The target is the HTH-type transcriptional activator AllS from Pseudomonadota, possibly just one domain of it.

Target sequence: MGCTDKVFCEKLIMLSTESLIAFTTIMDCGSFTAAADKLGVTASNVSRSLAQLEKQLGVRLLTRTTRRLDLTAEGAWLLERAA

Starting antibody Fv: VH: QVQLVQSGAEVKKPGASVKVSCKASGYTFTRYDMHWVRQAPGQGLEWMGTIDGNNGNANYAQKFQGRVSMTRDTSTSTVYMELSSLRYEDTAVYYCARELEFIEDDSGYSYPFALDYWGQGTLVTVSS VL: QSVLTQPASVSGSPGQSITISCTGTSSEFDDLEYVSWYQQHPGKAPKLMIYENSRRASGVSSRFSGSKSGNTASLTISGLQAEDEADYYCFSWLNFNRFVFGGGTKLTVL

The two are predicted to dock like this:
């Protein structure tokens, strides 16, 4: 999945580093709680950062119906670019 | 059993400051955000701000920016809300409320962004 | 200043169902998400009833249900009882670290 949606690509340009760091830290640590510990914040803070990123992009980055952290197609694409 | 116990009622003059405390027990204090919400007599609930229980960073509603300060003490599991330059319209009951931790269970996870436990409220009266 | 609009009052008779709405201003929301509902009896702290639009808080009667469609969230109380007479507030995360309550709805049970 490349960046072929002009609106989506424009939203990517406007993302904050803080929002991206929350997302990548969740994926690196494998859990919201572990990411919160690493970032020195509450789990609620990490959750709001991810929700904010999803809101700004207009897409879901994680599958919310599984216990493990599964990426959506959009999430996988973003993770590769943010790494 | 989660419990939030607030400091007692206060009477203040216009121009003064008030500091309300909220002592938490029954849970890991640093894991949760705490919110402050006020309610003027006969009025609705008004969100004032939130503080991160872990690092102490606070975020305030625009209306209170510059007049409100929220702090926490992890050694006593206590949050504080200080409101300065008090006016008559600041007369209200002030509540602390805990943000519900995100849920990660067999069906996945969710973002509650909700206030599951509330303190008993602290009446602050601003009067001459 | 609230960006969530609720009716000032609603009423119903015992046994009826009633619905309380909570509508976001479209300029601040593309879609309402993460709505919670609180019940407040006179002189008491608010009580969480519904979170994440439709999930019931622990110990809350199944007579209470929540739903969302676009920019409108709804709380429905079925089998209305006298003790349901209270004020009801919606609450939502707007963005970043900003939250807001609706103006509140007084439910009267006649």

All structures and effects here come from computation, and none has been tested by experiment. H: and L: mark the binder's heavy and light chains, numbered sequentially, while unprefixed residues belong to the target. The parent is the best design so far.

The starting design sits across the helical stretch from Ala43 to Gln56. Its heavy-chain loops reach Phe32 and the Gly40–Thr42 loop, and H:Asp33 and H:Glu99 form salt bridges with Arg48. L:Trp93 lies along the helix, against Arg48, Ala51, Gln52 and Lys55.

## Variant 1

What does L:p.Leu32Tyr do in CDR-L1?

Result: The predicted effect is positive, and this variant becomes the parent. Leucine has no steady contact, whereas tyrosine packs against Glu54, Lys55, Gly58, Val59 and Arg60 and hydrogen-bonds to the backbone of Gly58 and Val59. The ring probably fills unused space where the helix turns into a loop, although L:Glu33 loses its salt bridge with Arg60.

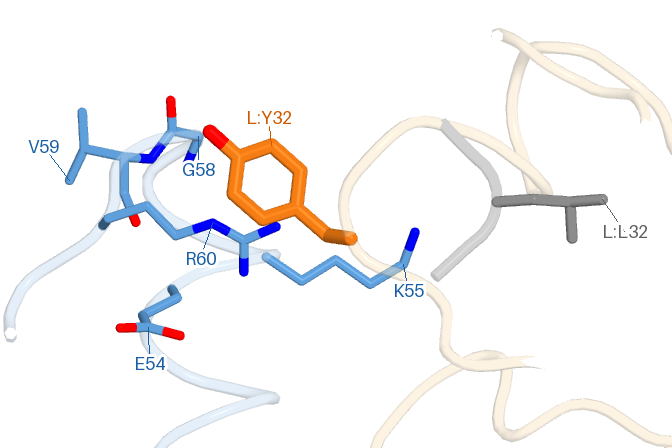
L:p.Leu32Tyr near Glu54, Lys55 and Gly58–Arg60, with the old binder laid onto the new pose (old side chain gray, new orange, target residues blue). Each close-up shows one of several predicted models, with close polar atoms joined by dashes; the text goes by what most predictions agree on, which may be fewer bonds.

## Variant 2

How does L:p.Tyr32His compare at the same position?

Result: It ranks about level with the parent, which keeps tyrosine. Histidine covers the same residues without the backbone hydrogen bonds. This suggests that ring packing matters more here than the hydroxyl, though new hydrogen bonds elsewhere may compensate.

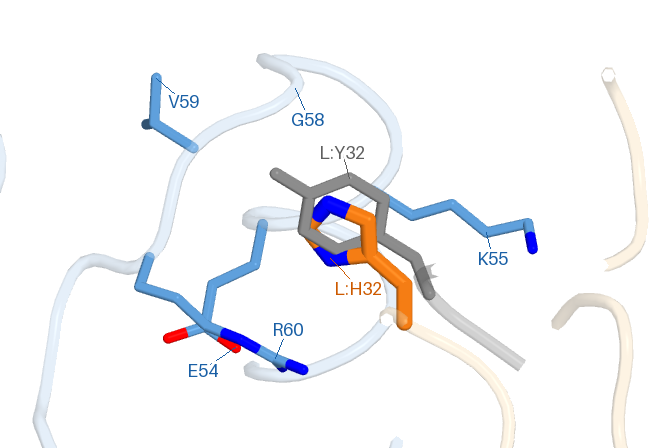
L:p.Tyr32His beside Glu54, Lys55 and Gly58–Arg60.

## Variant 3

What follows when H:p.Asp106Asn removes a charge from CDR-H3?

Result: The predicted effect is neutral, so the parent stays. Aspartate's backbone hydrogen-bonds to that of Arg67, while asparagine only grazes this residue. Neither that bond nor the charge appears essential.

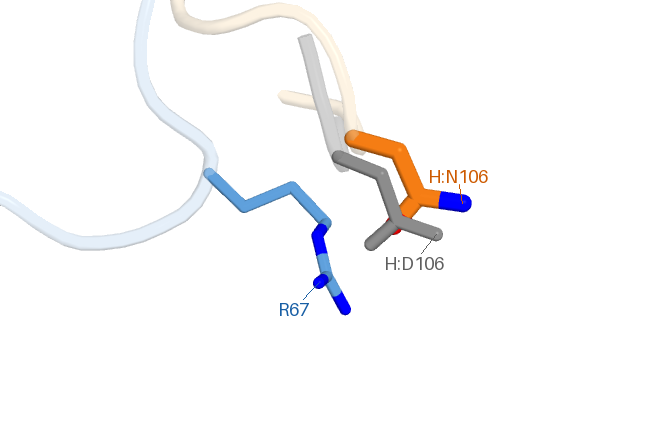
H:p.Asp106Asn with Arg67.

## Variant 4

What happens when H:p.Tyr111Phe takes a hydroxyl from CDR-H3?

Result: The ranking hardly moves, and tyrosine is retained. Phenylalanine gives up the hydrogen bond to Glu54 but still lies against Ser47, Ala51 and Arg64, adding Phe32 and Leu50. Extra nonpolar packing may offset the lost polar contact.

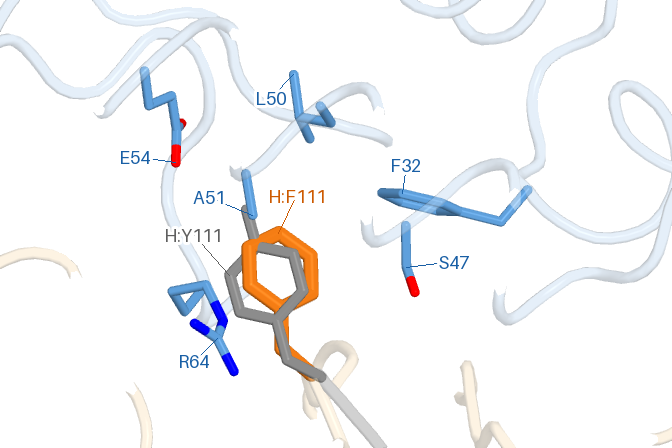
H:p.Tyr111Phe among Phe32, Ser47, Leu50, Ala51, Glu54 and Arg64.

## Variant 5

How does L:p.Phe99Asp fare in CDR-L3?

Result: Predicted stability is essentially unchanged, and the parent stands. Packing against Arg48 gives way to a salt bridge with it. Stripping water from a carboxylate is costly, which may cancel the attraction.

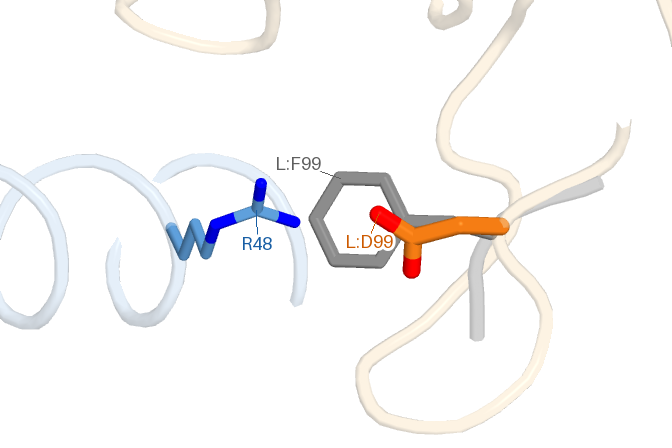
L:p.Phe99Asp next to Arg48.

## Variant 6

What comes of adding a charge to CDR-H2 with H:p.Asn55Asp?

Result: This variant ranks alongside the parent and is set aside. Both side chains merely brush Gly40 and Val41, so the charge has no evident partner. Nearby H:Asp52 gains hydrogen bonds to Thr42 and Asn45 without a clear benefit.

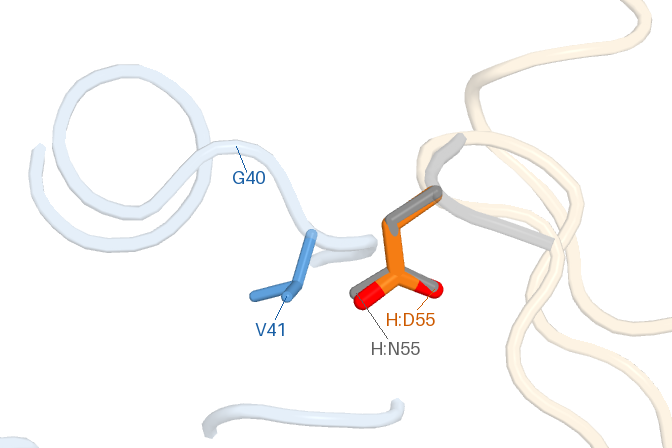
H:p.Asn55Asp near Gly40 and Val41.

## Variant 7

Where does L:p.Phe99Leu rank?

Result: It ranks about the same, leaving the parent in place. Leucine loses phenylalanine's packing on Arg48 and finds no steady substitute. With aspartate also tolerated, this position seems to contribute little.

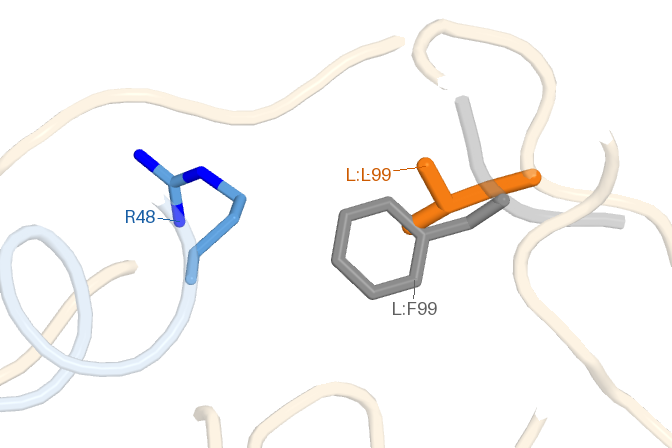
L:p.Phe99Leu with Arg48.

## Variant 8

What is the effect of H:p.Asp33Asn in CDR-H1?

Result: The replacement is predicted to stabilize the complex and is carried forward. Asparagine keeps the packing and hydrogen bond with Thr42, loses the salt bridge to Arg48 and adds a hydrogen bond to Asn45. Around it, H:Asp52 also bonds to Asn45, H:Asn59 bonds to Arg48, and H:Glu99 trades its Arg48 salt bridge for a hydrogen bond to Ser44.

An amide can both donate and accept hydrogen bonds, which may suit this polar patch better than another carboxylate.

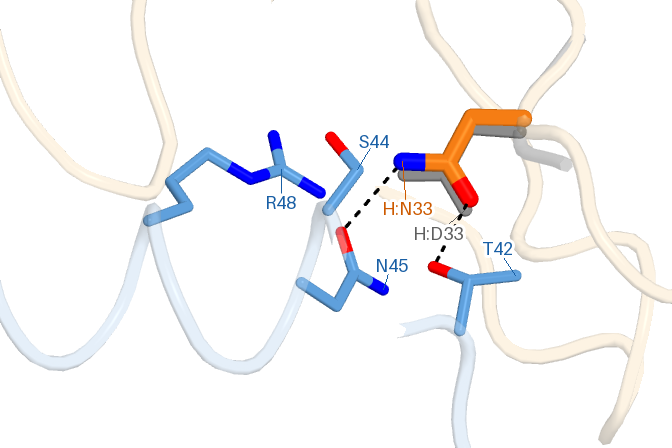
H:p.Asp33Asn among Thr42, Ser44, Asn45 and Arg48.

## Variant 9

How do H:p.Gly53Ala in CDR-H2 and H:p.Phe102Leu and H:p.Glu104Ser in CDR-H3 act together?

Result: The predicted effect is negative, and the parent is kept. H:Phe102 packs on Phe32, Ala43, Ser44 and Ser47, while H:Glu104 packs on Ser31 and Phe32 and hydrogen-bonds to Thr33 and the backbone of Phe32 and Thr33. Neither smaller replacement holds a steady contact. H:Ala53, like glycine, scarcely meets Thr42.

Losing hold of the Phe32 region is the likely cause, but the replacements cannot be judged separately.

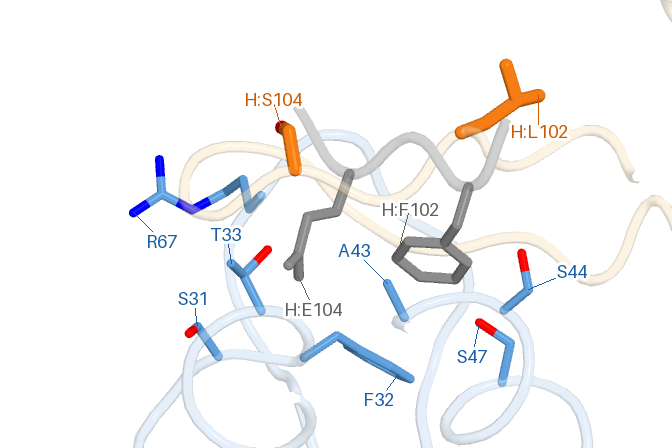
H:p.Glu104Ser and H:p.Phe102Leu with Ser31–Thr33, Ala43, Ser44, Ser47 and Arg67.

## Variant 10

What does L:p.Leu94Gln bring to CDR-L3?

Result: No appreciable change is predicted, and leucine stays. Its backbone hydrogen bond to Lys55 disappears with glutamine, while L:Asp30 gains a salt bridge to that lysine. The flexible lysine may simply be switching partners.

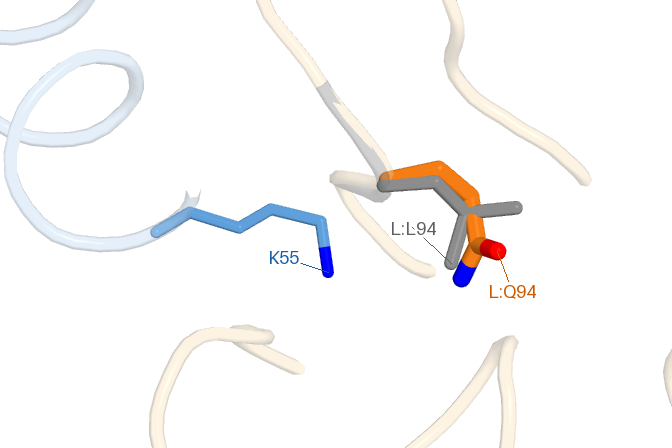
L:p.Leu94Gln beside Lys55.

## Variant 11

What happens on combining H:p.Tyr109Pro and H:p.Phe113Trp in CDR-H3 with L:p.Glu33Asn in CDR-L1?

Result: The combination ranks higher and becomes the parent. H:Trp113 preserves phenylalanine's packing on Arg48 and Ala51, extends it to Ser47, and hydrogen-bonds to the side chain and backbone of Ser44. H:Pro109 gives up tyrosine's contacts with Phe32 and Arg64. L:Asn33 meets Lys55 through a hydrogen bond in place of packing and a salt bridge.

Elsewhere, H:Asp106 settles against Thr65 and Thr66, and the H:Ser110 backbone bonds to Ser47. Tryptophan's broad ring and NH group plausibly suit the helix, and proline may reshape the loop, but no variant isolates any of these replacements.

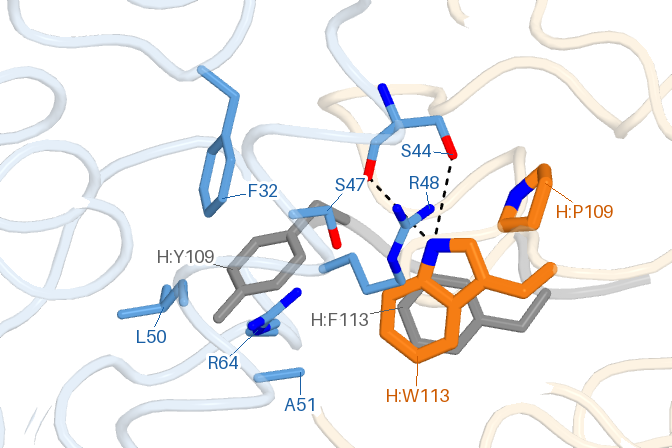
H:p.Phe113Trp and H:p.Tyr109Pro with Phe32, Ser44, Ser47, Arg48, Leu50, Ala51 and Arg64.

## Variant 12

How does the complex respond to H:p.Ser110Asn in CDR-H3?

Result: The variant ranks level with the parent, so serine remains. The residue's backbone still bonds to Arg64 but no longer to Ser47. H:Asp106 exchanges packing on Thr65 and Thr66 for a salt bridge with Arg67, suggesting that the loop has comparably good alternative arrangements.

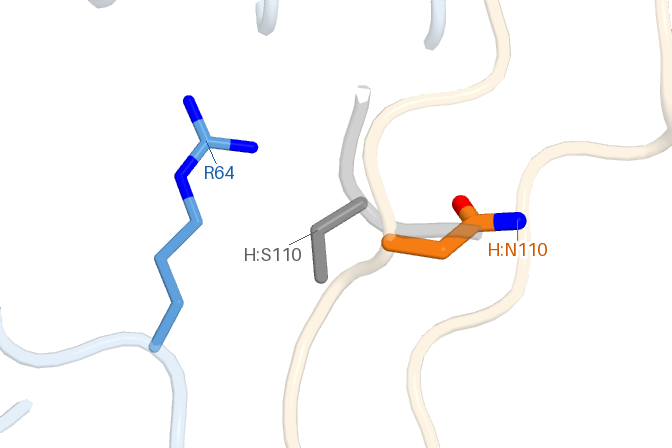
H:p.Ser110Asn next to Arg64.

## Variant 13

What is the joint effect of H:p.Tyr111Phe, L:p.Asn33Arg and L:p.Asn97Arg?

Result: Together they are predicted to destabilize the complex, and none is adopted. H:Phe111 still packs on Arg64 but loses the hydrogen bond to it. L:Arg33 has no steady contact, where asparagine bonds to Lys55. In CDR-L3, L:Arg97 leaves Arg48 for a salt bridge with Glu18 and a hydrogen bond to Ser49.

Placing arginines near positively charged Lys55 and Arg48 may be unfavorable. H:p.Tyr111Phe alone is neutral in variant 4, but that parent differs, so the cause remains uncertain.

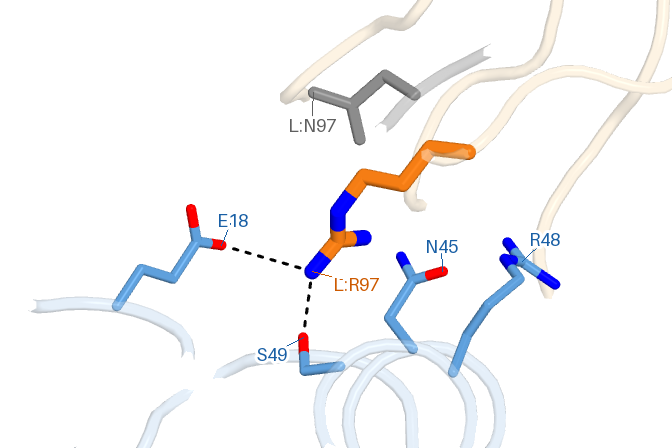
L:p.Asn97Arg with Glu18, Asn45, Arg48 and Ser49.

## Variant 14

How do H:p.Arg31Ser, H:p.Ser110Asn and L:p.Phe96Lys fare as a group?

Result: Their net predicted effect is neutral, and the parent holds. In CDR-H1, H:Ser31 is as marginal to Thr42 as arginine is. H:Asn110 again keeps only the backbone bond to Arg64. In CDR-L3, L:Lys96 loses phenylalanine's packing on Gln52 and Gln56 but retains the backbone hydrogen bond to Gln52. These side chains seem peripheral, although opposing effects could cancel.

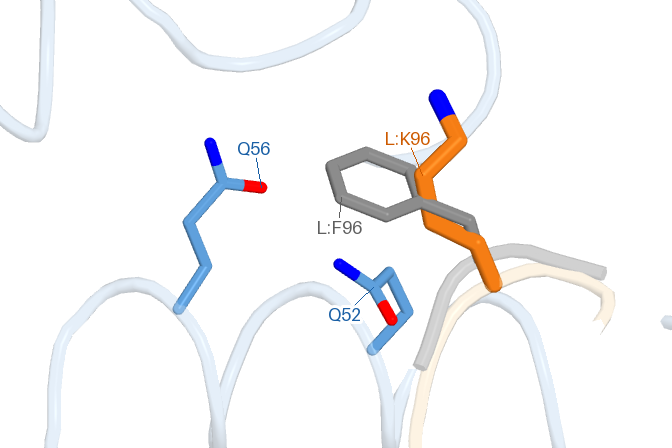
L:p.Phe96Lys near Gln52 and Gln56.

## Variant 15

What does L:p.Phe96Lys do by itself?

Result: It ranks neither clearly higher nor lower, so phenylalanine stays. The ring's packing on Gln52 and Gln56 again disappears while the backbone bond to Gln52 survives. That packing therefore appears dispensable.

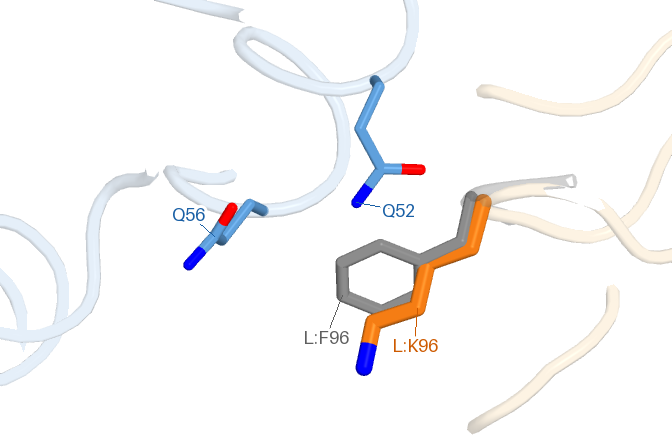
L:p.Phe96Lys on its own, with Gln52 and Gln56.

## What the target wants

The best design overall is variant 11, which ranks far higher than the start and has a confidently predicted interface. It carries L:p.Leu32Tyr, H:p.Asp33Asn, H:p.Tyr109Pro, H:p.Phe113Trp and L:p.Glu33Asn.

Final sequence: VH: QVQLVQSGAEVKKPGASVKVSCKASGYTFTRYNMHWVRQAPGQGLEWMGTIDGNNGNANYAQKFQGRVSMTRDTSTSTVYMELSSLRYEDTAVYYCARELEFIEDDSGPSYPWALDYWGQGTLVTVSS VL: QSVLTQPASVSGSPGQSITISCTGTSSEFDDYNYVSWYQQHPGKAPKLMIYENSRRASGVSSRFSGSKSGNTASLTISGLQAEDEADYYCFSWLNFNRFVFGGGTKLTVL

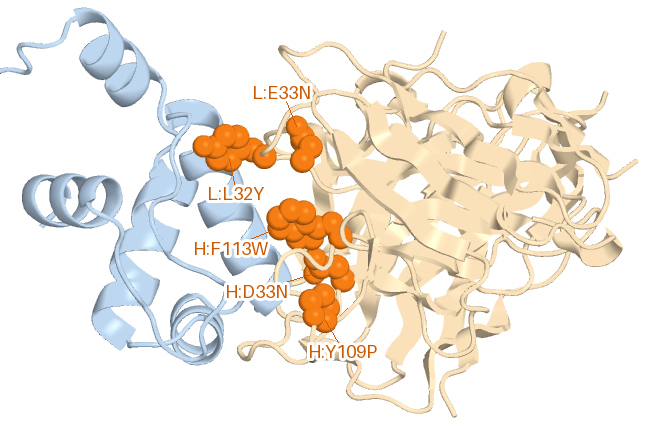
The whole final complex, with the target pale blue, the binder pale orange and side chains that differ from the start as orange spheres.

The predictions favor a ring at L:32, tyrosine or histidine, covering Glu54, Lys55 and Gly58–Arg60. At H:33 they favor a neutral amide that bonds to Thr42 and Asn45. These are the preferences best supported by single replacements.

Along the helix, the favored design places H:Trp113 over Ser44–Ala51, alongside H:Pro109 and L:Asn33, a set supported only as a group. L:Trp93 also packs on this helix but is never varied. Around Phe32, the predictions favor keeping aromatic H:Phe102 and long, hydrogen-bonding H:Glu104.

The changes to avoid, on evidence from combinations, are shrinking that pair and putting arginines at L:33 and L:97, where asparagines bond to Lys55 and Arg48. The replacements tried at H:55, H:106, H:110, L:94, L:96 and L:99 make little predicted difference. Although the site is rich in positive charge, the predictions favor close packing and well-placed hydrogen bonds over simply adding salt bridges.